# Minibinder variants against a bacterial amidohydrolase-related protein

The target was a bacterial amidohydrolase-related domain-containing protein.

Target sequence: MCHPNSNGELVDRFDNFYKTHVLGRPTNCSAALVALVLGGVFEKFPKVKVVFFECSAEWILYWMHRMDDDWEWAKDFPQISGMLKMAPSEYIRRNCYVTCEADEADLARPIAELGDDHILMASDYPHFDSEFPHTVAAIRGRKDLTGRQKDKILGENAARLLRL

Starting binder sequence: GEEARFALVSSSPGEENLDIVIEIRPDDDDDGILLTFYVINVDTEEEVEAEVLMSIFDLNVDSLERLVSIAIKMASQQ

A model of the two together, with the target as the first chain:
């Protein structure tokens, strides 16, 4: 369902598909994250888990830092401290998961900031099987991940999350 | 749209033994997001899946509470 004031109006002003694809998809993921975190959803529903697909992993680190920077002053306002009880990044680390691409340039920083339990490989979730063997091989070949981290990203995190 | 999937649920919906997982995907052709709800019984590991397309501006505590309640209610039907 589209809104008249949604990101679609911004994206529709671009004159080619490439601009639209590059900006529109990450913008909607980012807006959803802002709405969930700063809207108090994770404080109200502390056990809910949200997985952000198709936006890679790195983008969420920017928002963790951006939201925490503003939290330093926003927490002193009763409307905000009545809604959020801890820094926004703490909600993100607790409740949010991201998918990564097999060829993602950097997974070390997302792992350090978000945790290796919170990163999934999108092409195999929740139907992970042999349909994407070259994607599995790409993750297995990475030099910036331990063997255990590869196991987690390739399937164990999704299995734990969905109790498979 | 995607079809909703349902399974028989033997336990009461809404109890603390339910895990709720929400997948968020950006929509290529719309200004919205696709939400896929998984309501998972912790004891039996049975799950109900439902999908909804919504605007990011409609995403809040009230709307999620309603959507989760609907998913749980659908899980208690055939």
């Amino acid at each position: 369902m589209c809104h008249p004031n949604s990101n679609g109006e911004l994206v529709d002003r671009f004159d080619n598909f490439y601009k639209t694809h590059v900006l529109g998809r990450p913008t909607n993921c980012s807006a959803a994250l802002v709405a969930l975190v700063l809207g108090g959803v994770f404080e109200k529903f502390p056990k809910v888990k949200v997985v952000f697909f198709e936006c890679s992993a790195e983008w969420i680190l920017y928002w963790m830092h951006r939201m925490d920077d503003d939290w330093e002053w926003a927490k002193d306002f009763p409307q905000i401290s009545g809604m959020l009880k801890m820094a926004p990044s703490e909600y993100i680390r607790r409740n949010c998961y991201v998918t990564c691409e097999a060829d993602e340039a950097d997974l070390a920083r997302p792992i350090a900031e978000l945790g290796d339990d919170h990163i999934l490989m999108a092409s195999d979730y929740p139907h992970f099987d042999s349909e994407f063997p070259h994607t599995v091989a790409a993750i297995r070949g990475r030099k910036d991940l331990t063997g255990r981290q590869k196991d987690k990203i390739l399937g164990e995190n999704a299995a734990r999350l969905l109790r498979l | 749209g995607e079809e909703a999937r349902f399974a028989l649920v033997s336990s009461s919906p809404g109890e603390e033994n339910l895990d709720i997982v929400i997948e968020i995907r950006p929509d290529d052709d719309d200004d919205g997001i696709l939400l896929t709800f998984y309501v998972i019984n912790v004891d039996t590991e049975e799950e109900v899946e439902a999908e909804v397309l919504m605007s990011i501006f409609d995403l809040n505590v009230d709307s999620l509470e309603r959507l989760v309640s609907i998913a749980i209610k659908m899980a208690s039907q055939q």

All structures and binding outcomes here came from prediction, and none was measured.

## The binder's strands and adjoining loops

The first variant changed valine 21 to tyrosine, glutamate 23 to proline and aspartate 27 to asparagine. Against the starting design, predicted binding was weaker. In the binder's first strand, Val21 had touched target Lys49, Leu161 and Leu162, whereas tyrosine kept only Leu161. Pro23 still met target Phe53 but lost glutamate's hydrogen bond to target Tyr125, and loop position 27 only grazed target Asn28 either way. The pose shifted. Proline suits strands poorly and tyrosine is bulky, so either could have been responsible.

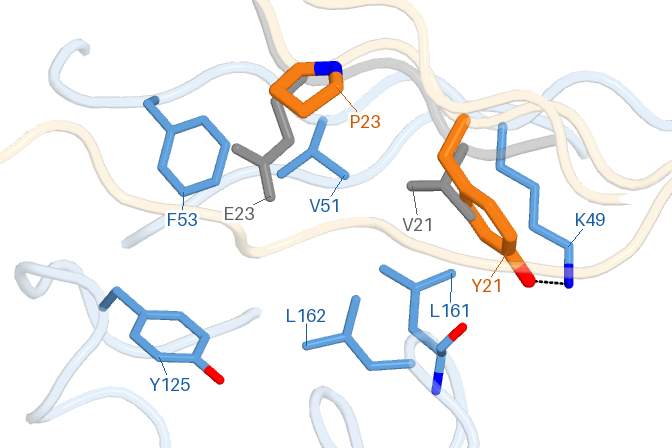
Valine 21 to tyrosine and glutamate 23 to proline near target Lys49, Phe53, Tyr125, Leu161 and Leu162, with old side chains gray, new ones orange and target residues blue. Dashes in these pictures mark polar contacts in a single prediction; the description keeps to bonds found in a majority of the models.

The predicted effect of changing isoleucine 40 to alanine and leucine 59 to valine was neutral. Ala40, in the second strand, touched target Arg163 instead of Leu162. Loop residue Leu59 had rested against target helix residues Ala32, Ala35 and Leu36, while the shorter valine only skimmed that helix. The pose shifted and binder Leu64 reached target Leu36, which may have compensated.

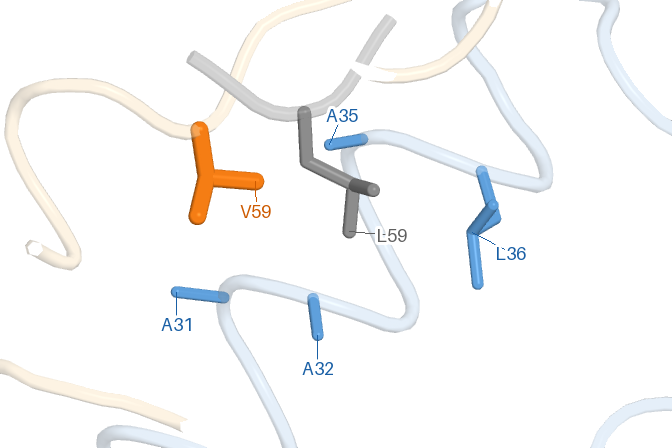
Leucine 59 to valine beside target Ala31, Ala32, Ala35 and Leu36.

Changing isoleucine 40 to valine and glutamate 45 to aspartate left computed binding unaltered. Val40 likewise traded target Leu162 for Arg163. In the third strand, Asp45 formed a salt bridge with target Arg163 where glutamate had made no lasting contact, but binder Val42 lost touch with that arginine. The gains and losses may have cancelled.

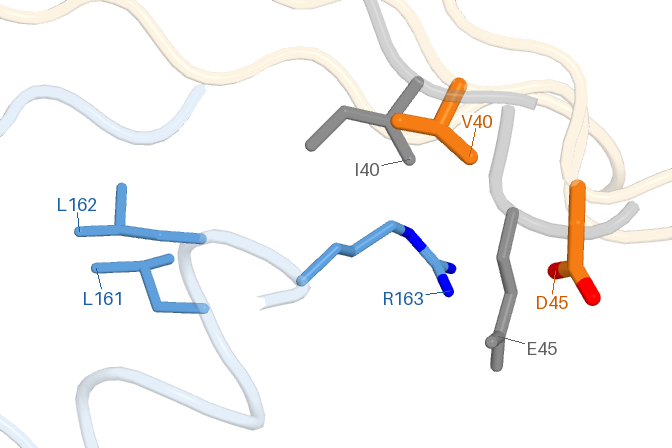
Isoleucine 40 to valine and glutamate 45 to aspartate near target Leu161, Leu162 and Arg163.

The modelled effect of methionine 54 to tyrosine with aspartate 58 to glutamate was detrimental. Neither position, in the third strand and the following loop, held a steady target contact before or after. Yet the pose moved, with binder Leu59 losing target Ala35 and Leu36, and binder Val61 losing target Val41. The harm was presumably indirect.

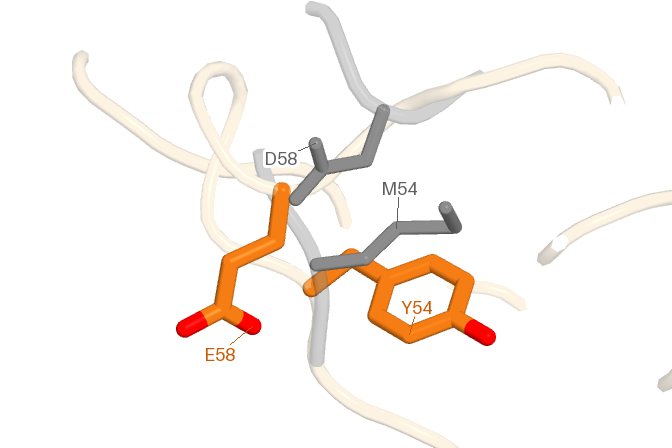
Methionine 54 to tyrosine and aspartate 58 to glutamate, with the old binder overlaid on the new pose and no target residue near enough to draw.

Valine 21 to tryptophan with aspartate 31 to serine lost to the running best, still the starting design, in predicted binding. Trp21 kept target Lys49 and Leu162 but lost Leu161. Loop residue Asp31 had hydrogen-bonded to target Ser6 and the Gly8 backbone, while lying near the like charge of target Asp12, and serine made no lasting contact. The pose shifted again. Both variants with a large ring at 21 had fared worse, suggesting limited room there, although neither tested it alone.

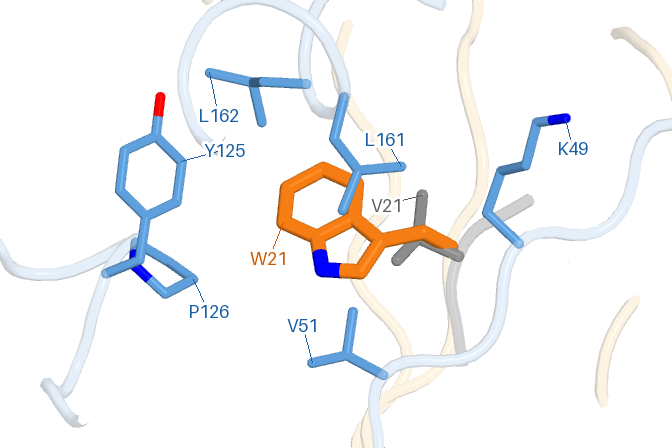
Valine 21 to tryptophan among target Lys49, Val51, Tyr125, Pro126, Leu161 and Leu162.

Together, glutamate 23 to aspartate, tyrosine 38 to isoleucine and leucine 64 to glutamine had a strongly negative effect on predicted binding. The complex could not be modelled reliably, so the new contacts were unknown. Previously, binder Glu23 had engaged target Phe53 and Tyr125, Tyr38 had brushed target Pro126 and Leu162, and helix residue Leu64 had leaned on target Val41. A polar glutamine facing a hydrophobic patch was a plausible cause, but the other changes could also have contributed.

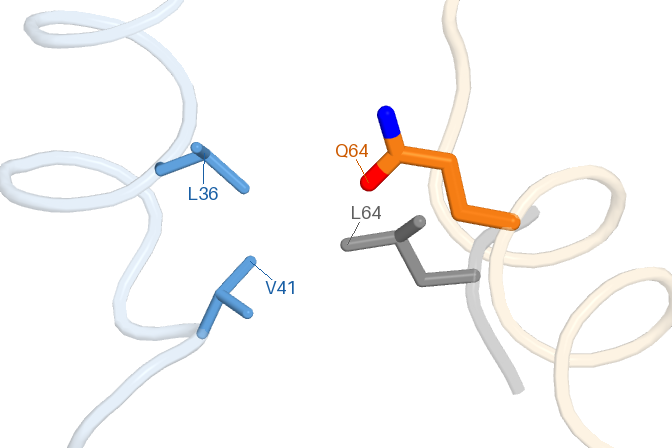
Leucine 64 to glutamine near target Leu36 and Val41, with the variant overlaid on the earlier design's pose.

## Contacts near the target's termini

For phenylalanine 57 to tyrosine, computed binding was about the same. The binder's loop phenylalanine had lain against target His3, Asn5 and Ser6, and tyrosine kept no steady contact. Those contacts with the target's N-terminal segment therefore seemed to contribute little.

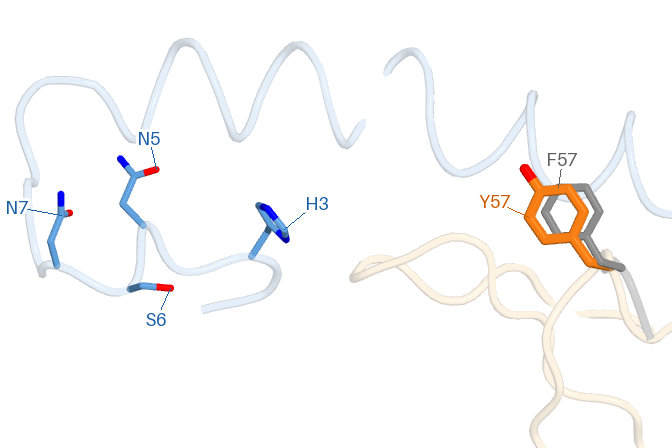
Phenylalanine 57 to tyrosine near target His3, Asn5, Ser6 and Asn7.

The predicted effect of aspartate 31 to arginine with glutamate 47 to arginine was favorable, and this variant became the running best. Arg31 gave up aspartate's hydrogen bonds and only grazed target Asn28, but it removed a negative charge near target Asp12. In the third strand, Glu47 had made no lasting contact, whereas Arg47 hydrogen-bonded to the backbone of target Leu162 and Arg163. Arginine's long side chain is well suited to reaching backbone carbonyls. Either change could have helped, though the earlier Ser31 variant had also removed that charge without coming out ahead.

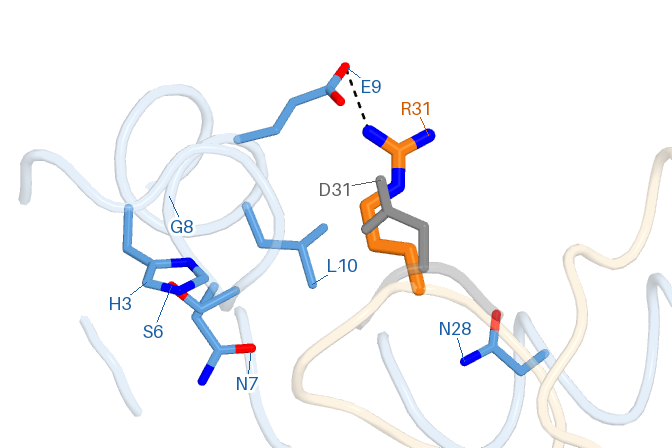
Aspartate 31 to arginine near target Ser6, Asn7, Gly8, Glu9 and Asn28.

## The hydrophobic face and the binder's helix

Isoleucine 24 to valine tied with the running best in predicted binding. Binder Val24 retained the backbone hydrogen bonds to target Val51 and Phe53 and the contact with Phe52, but no longer reached Ala32 or Val50. The strand pairing apparently mattered more than the extra carbon.

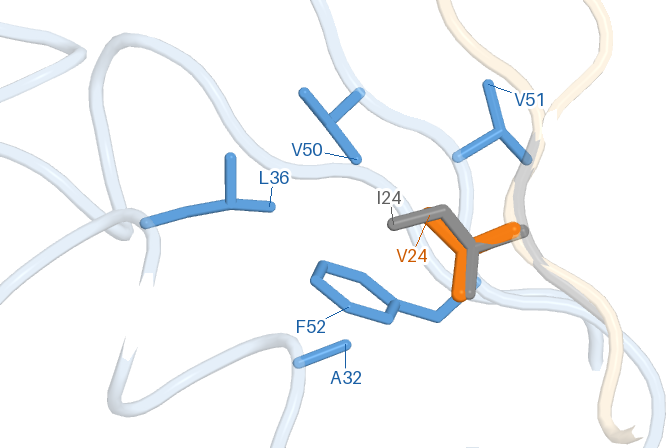
Isoleucine 24 to valine facing target Ala32, Leu36, Val50, Val51 and Phe52.

Combining isoleucine 24 to valine with glycine 32 to lysine and leucine 64 to isoleucine had a positive effect on modelled binding, and all three were carried forward. Val24 behaved as before, and Lys32 kept glycine's backbone hydrogen bond to target Asn28. Ile64 touched target Leu36 and Phe45 as well as Val41, although binder Val61 lost Phe45. The backbones of binder Asp27 and Asp29 also gained hydrogen bonds to target Asn28. Since Val24 alone had been neutral, the gain probably involved fuller hydrophobic contact at 64, a loop steadied by replacing flexible Gly32, or both.

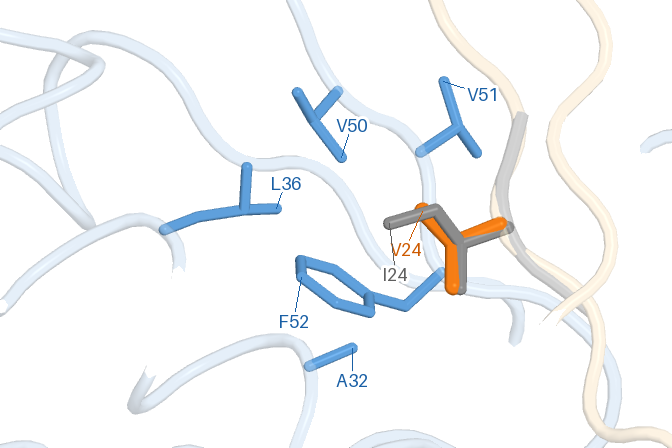
Isoleucine 24 to valine with target Ala32, Leu36, Val50, Val51 and Phe52 drawn.

Leucine 59 to phenylalanine gave weaker computed binding. The ring still touched target Ala32 and Ala35 but lost Leu36. Binder Ile64 also lost target Phe45, and binder Asp27 lost its hydrogen bond to target Asn28. Valine at 59 had missed Leu36 too, in a variant that tied, so the likelier problem was a rigid, bulky ring disturbing the fit against the helix.

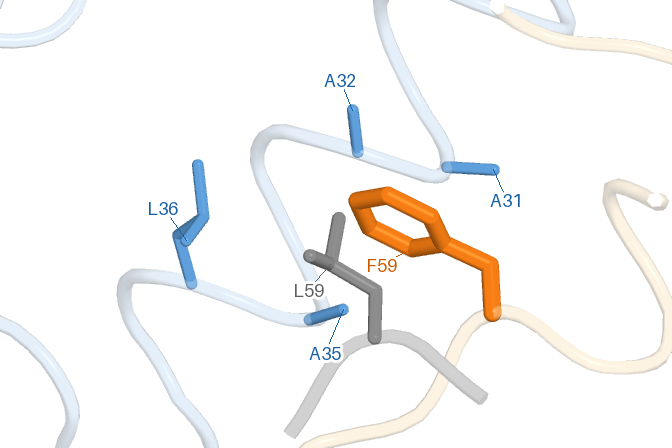
Leucine 59 to phenylalanine against target Ala31, Ala32, Ala35 and Leu36.

The effect of alanine 75 to leucine on predicted binding was favorable, and it joined the running best. This position, near the end of the binder's last helix, had no steady target contact with either residue, so contacts did not explain the gain. Leucine may have improved the binder's own packing.

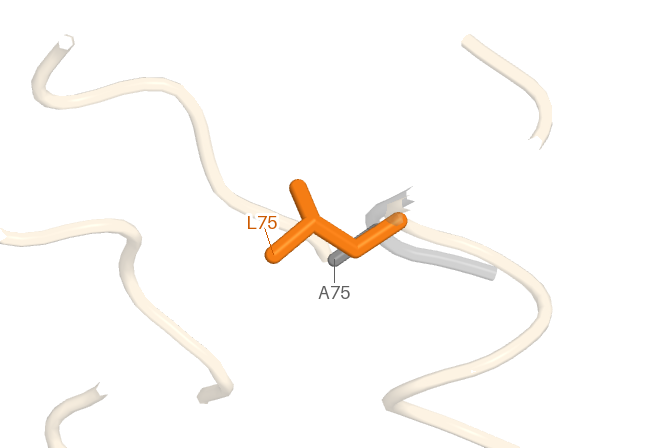
Alanine 75 to leucine, with no target residue close enough to draw.

## The first strand and the loop beside target Asn28

Glutamate 23 to methionine with aspartate 30 to proline drew level with the running best in modelled binding. Binder Glu23, which by then touched only target Phe53, gave way to a methionine that also reached Leu162. Asp30 had contacted target Gly8 and Val11 near the like charge of Asp12, while proline merely brushed target Asn7 and Asn28. Neither the added hydrophobic contact nor the removed charge produced a net gain.

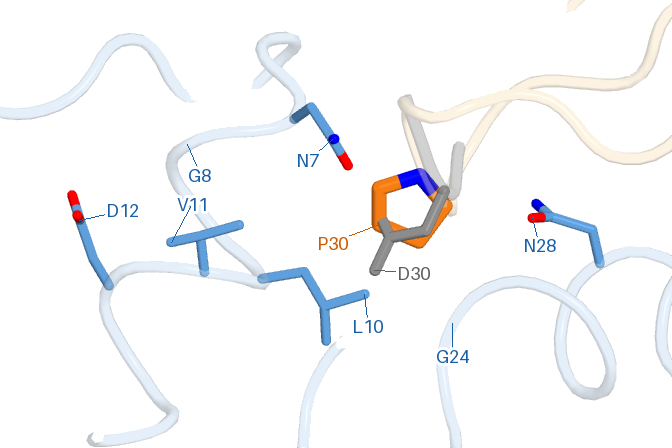
Aspartate 30 to proline near target Asn7, Gly8, Val11, Asp12 and Asn28.

The predicted effect of isoleucine 20 to valine with aspartate 27 to threonine was neutral. Val20 preserved the contact with target Val48 and the backbone hydrogen bond to Lys49, and Thr27 preserved the one to target Asn28. Backbone bonds can survive a side-chain swap, which probably explained the tolerance.

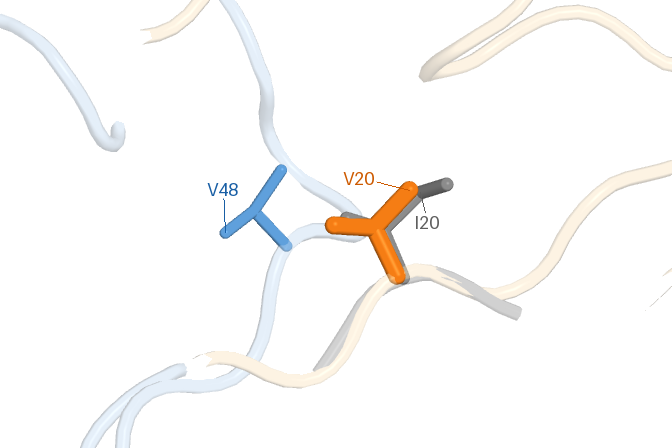
Isoleucine 20 to valine beside target Val48.

Computed binding was essentially unchanged by isoleucine 33 to valine. In the binder's second strand, Ile33 had touched target Asn28 and Ala32, and the shorter valine kept only Asn28. The contact with Ala32 appeared dispensable.

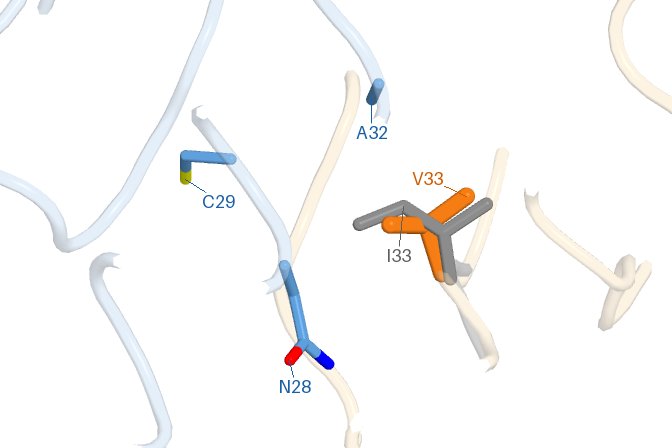
Isoleucine 33 to valine near target Asn28, Cys29 and Ala32.

The modelled effect of aspartate 19 to glutamate was neutral. Binder Asp19 had formed a salt bridge with target Arg163, and the longer glutamate bridged to Lys49 as well. Exposed salt bridges often add little because water competes for the charges, which may have applied here.

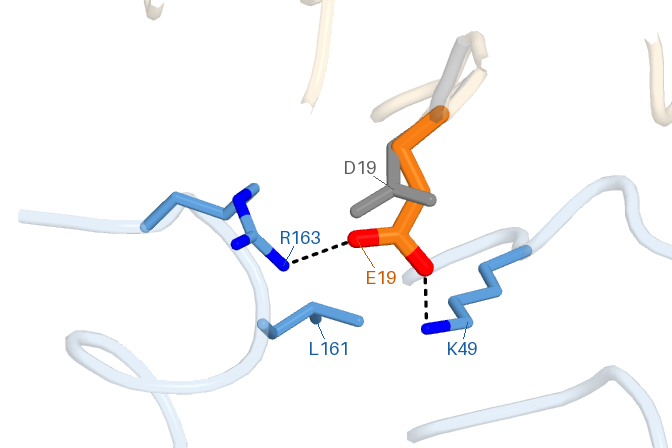
Aspartate 19 to glutamate near target Lys49, Leu161 and Arg163.

## What the predictions favored

The best design overall was the variant that introduced Leu75. It also carried Val24, Arg31, Lys32, Arg47 and Ile64. Its interface was modelled with confidence, and it was predicted to bind far better than the starting design.

Final binder sequence: GEEARFALVSSSPGEENLDIVIEVRPDDDDRKILLTFYVINVDTEERVEAEVLMSIFDLNVDSIERLVSIAIKMLSQQ

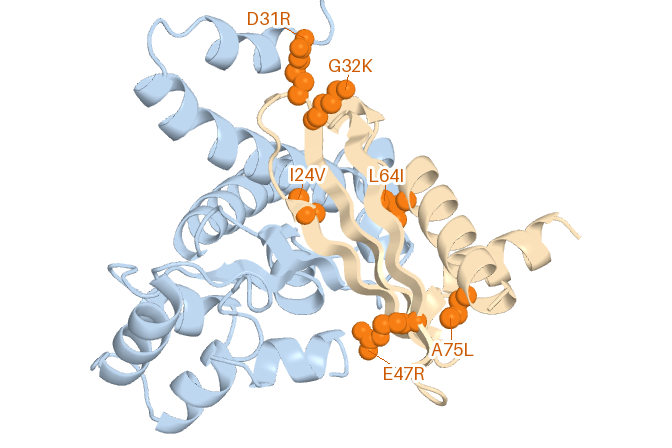
The whole final complex, with the target pale blue, the binder pale orange and side chains that differ from the start as orange spheres.

The predictions favored a binder strand paired with the target's, through backbone hydrogen bonds from binder positions 20, 22 and 24 to target Lys49, Val51 and Phe53. Valine or isoleucine served at 20 and 24, and a compact valine at 21 lay against target Leu161 and Leu162. Beside the strand, aliphatic binder residues Leu59, Val61 and Ile64 covered the hydrophobic face formed by target Ala32, Ala35, Leu36, Val41 and Phe45.

At the edges, the favored design had an acid at binder position 19 facing target Arg163, Arg47 reaching the target's C-terminal backbone, and a loop whose backbone hydrogen-bonded to target Asn28. Arg31, Lys32, Arg47 and Ile64 each arrived with other changes, so their individual worth was uncertain. Leu75 helped without any steady target contact.

The clearest thing to avoid was phenylalanine at binder position 59. On evidence from combined changes only, the predictions also disfavored large rings at 21, proline or aspartate at 23, isoleucine at 38, glutamine at 64, and Tyr54 paired with Glu58.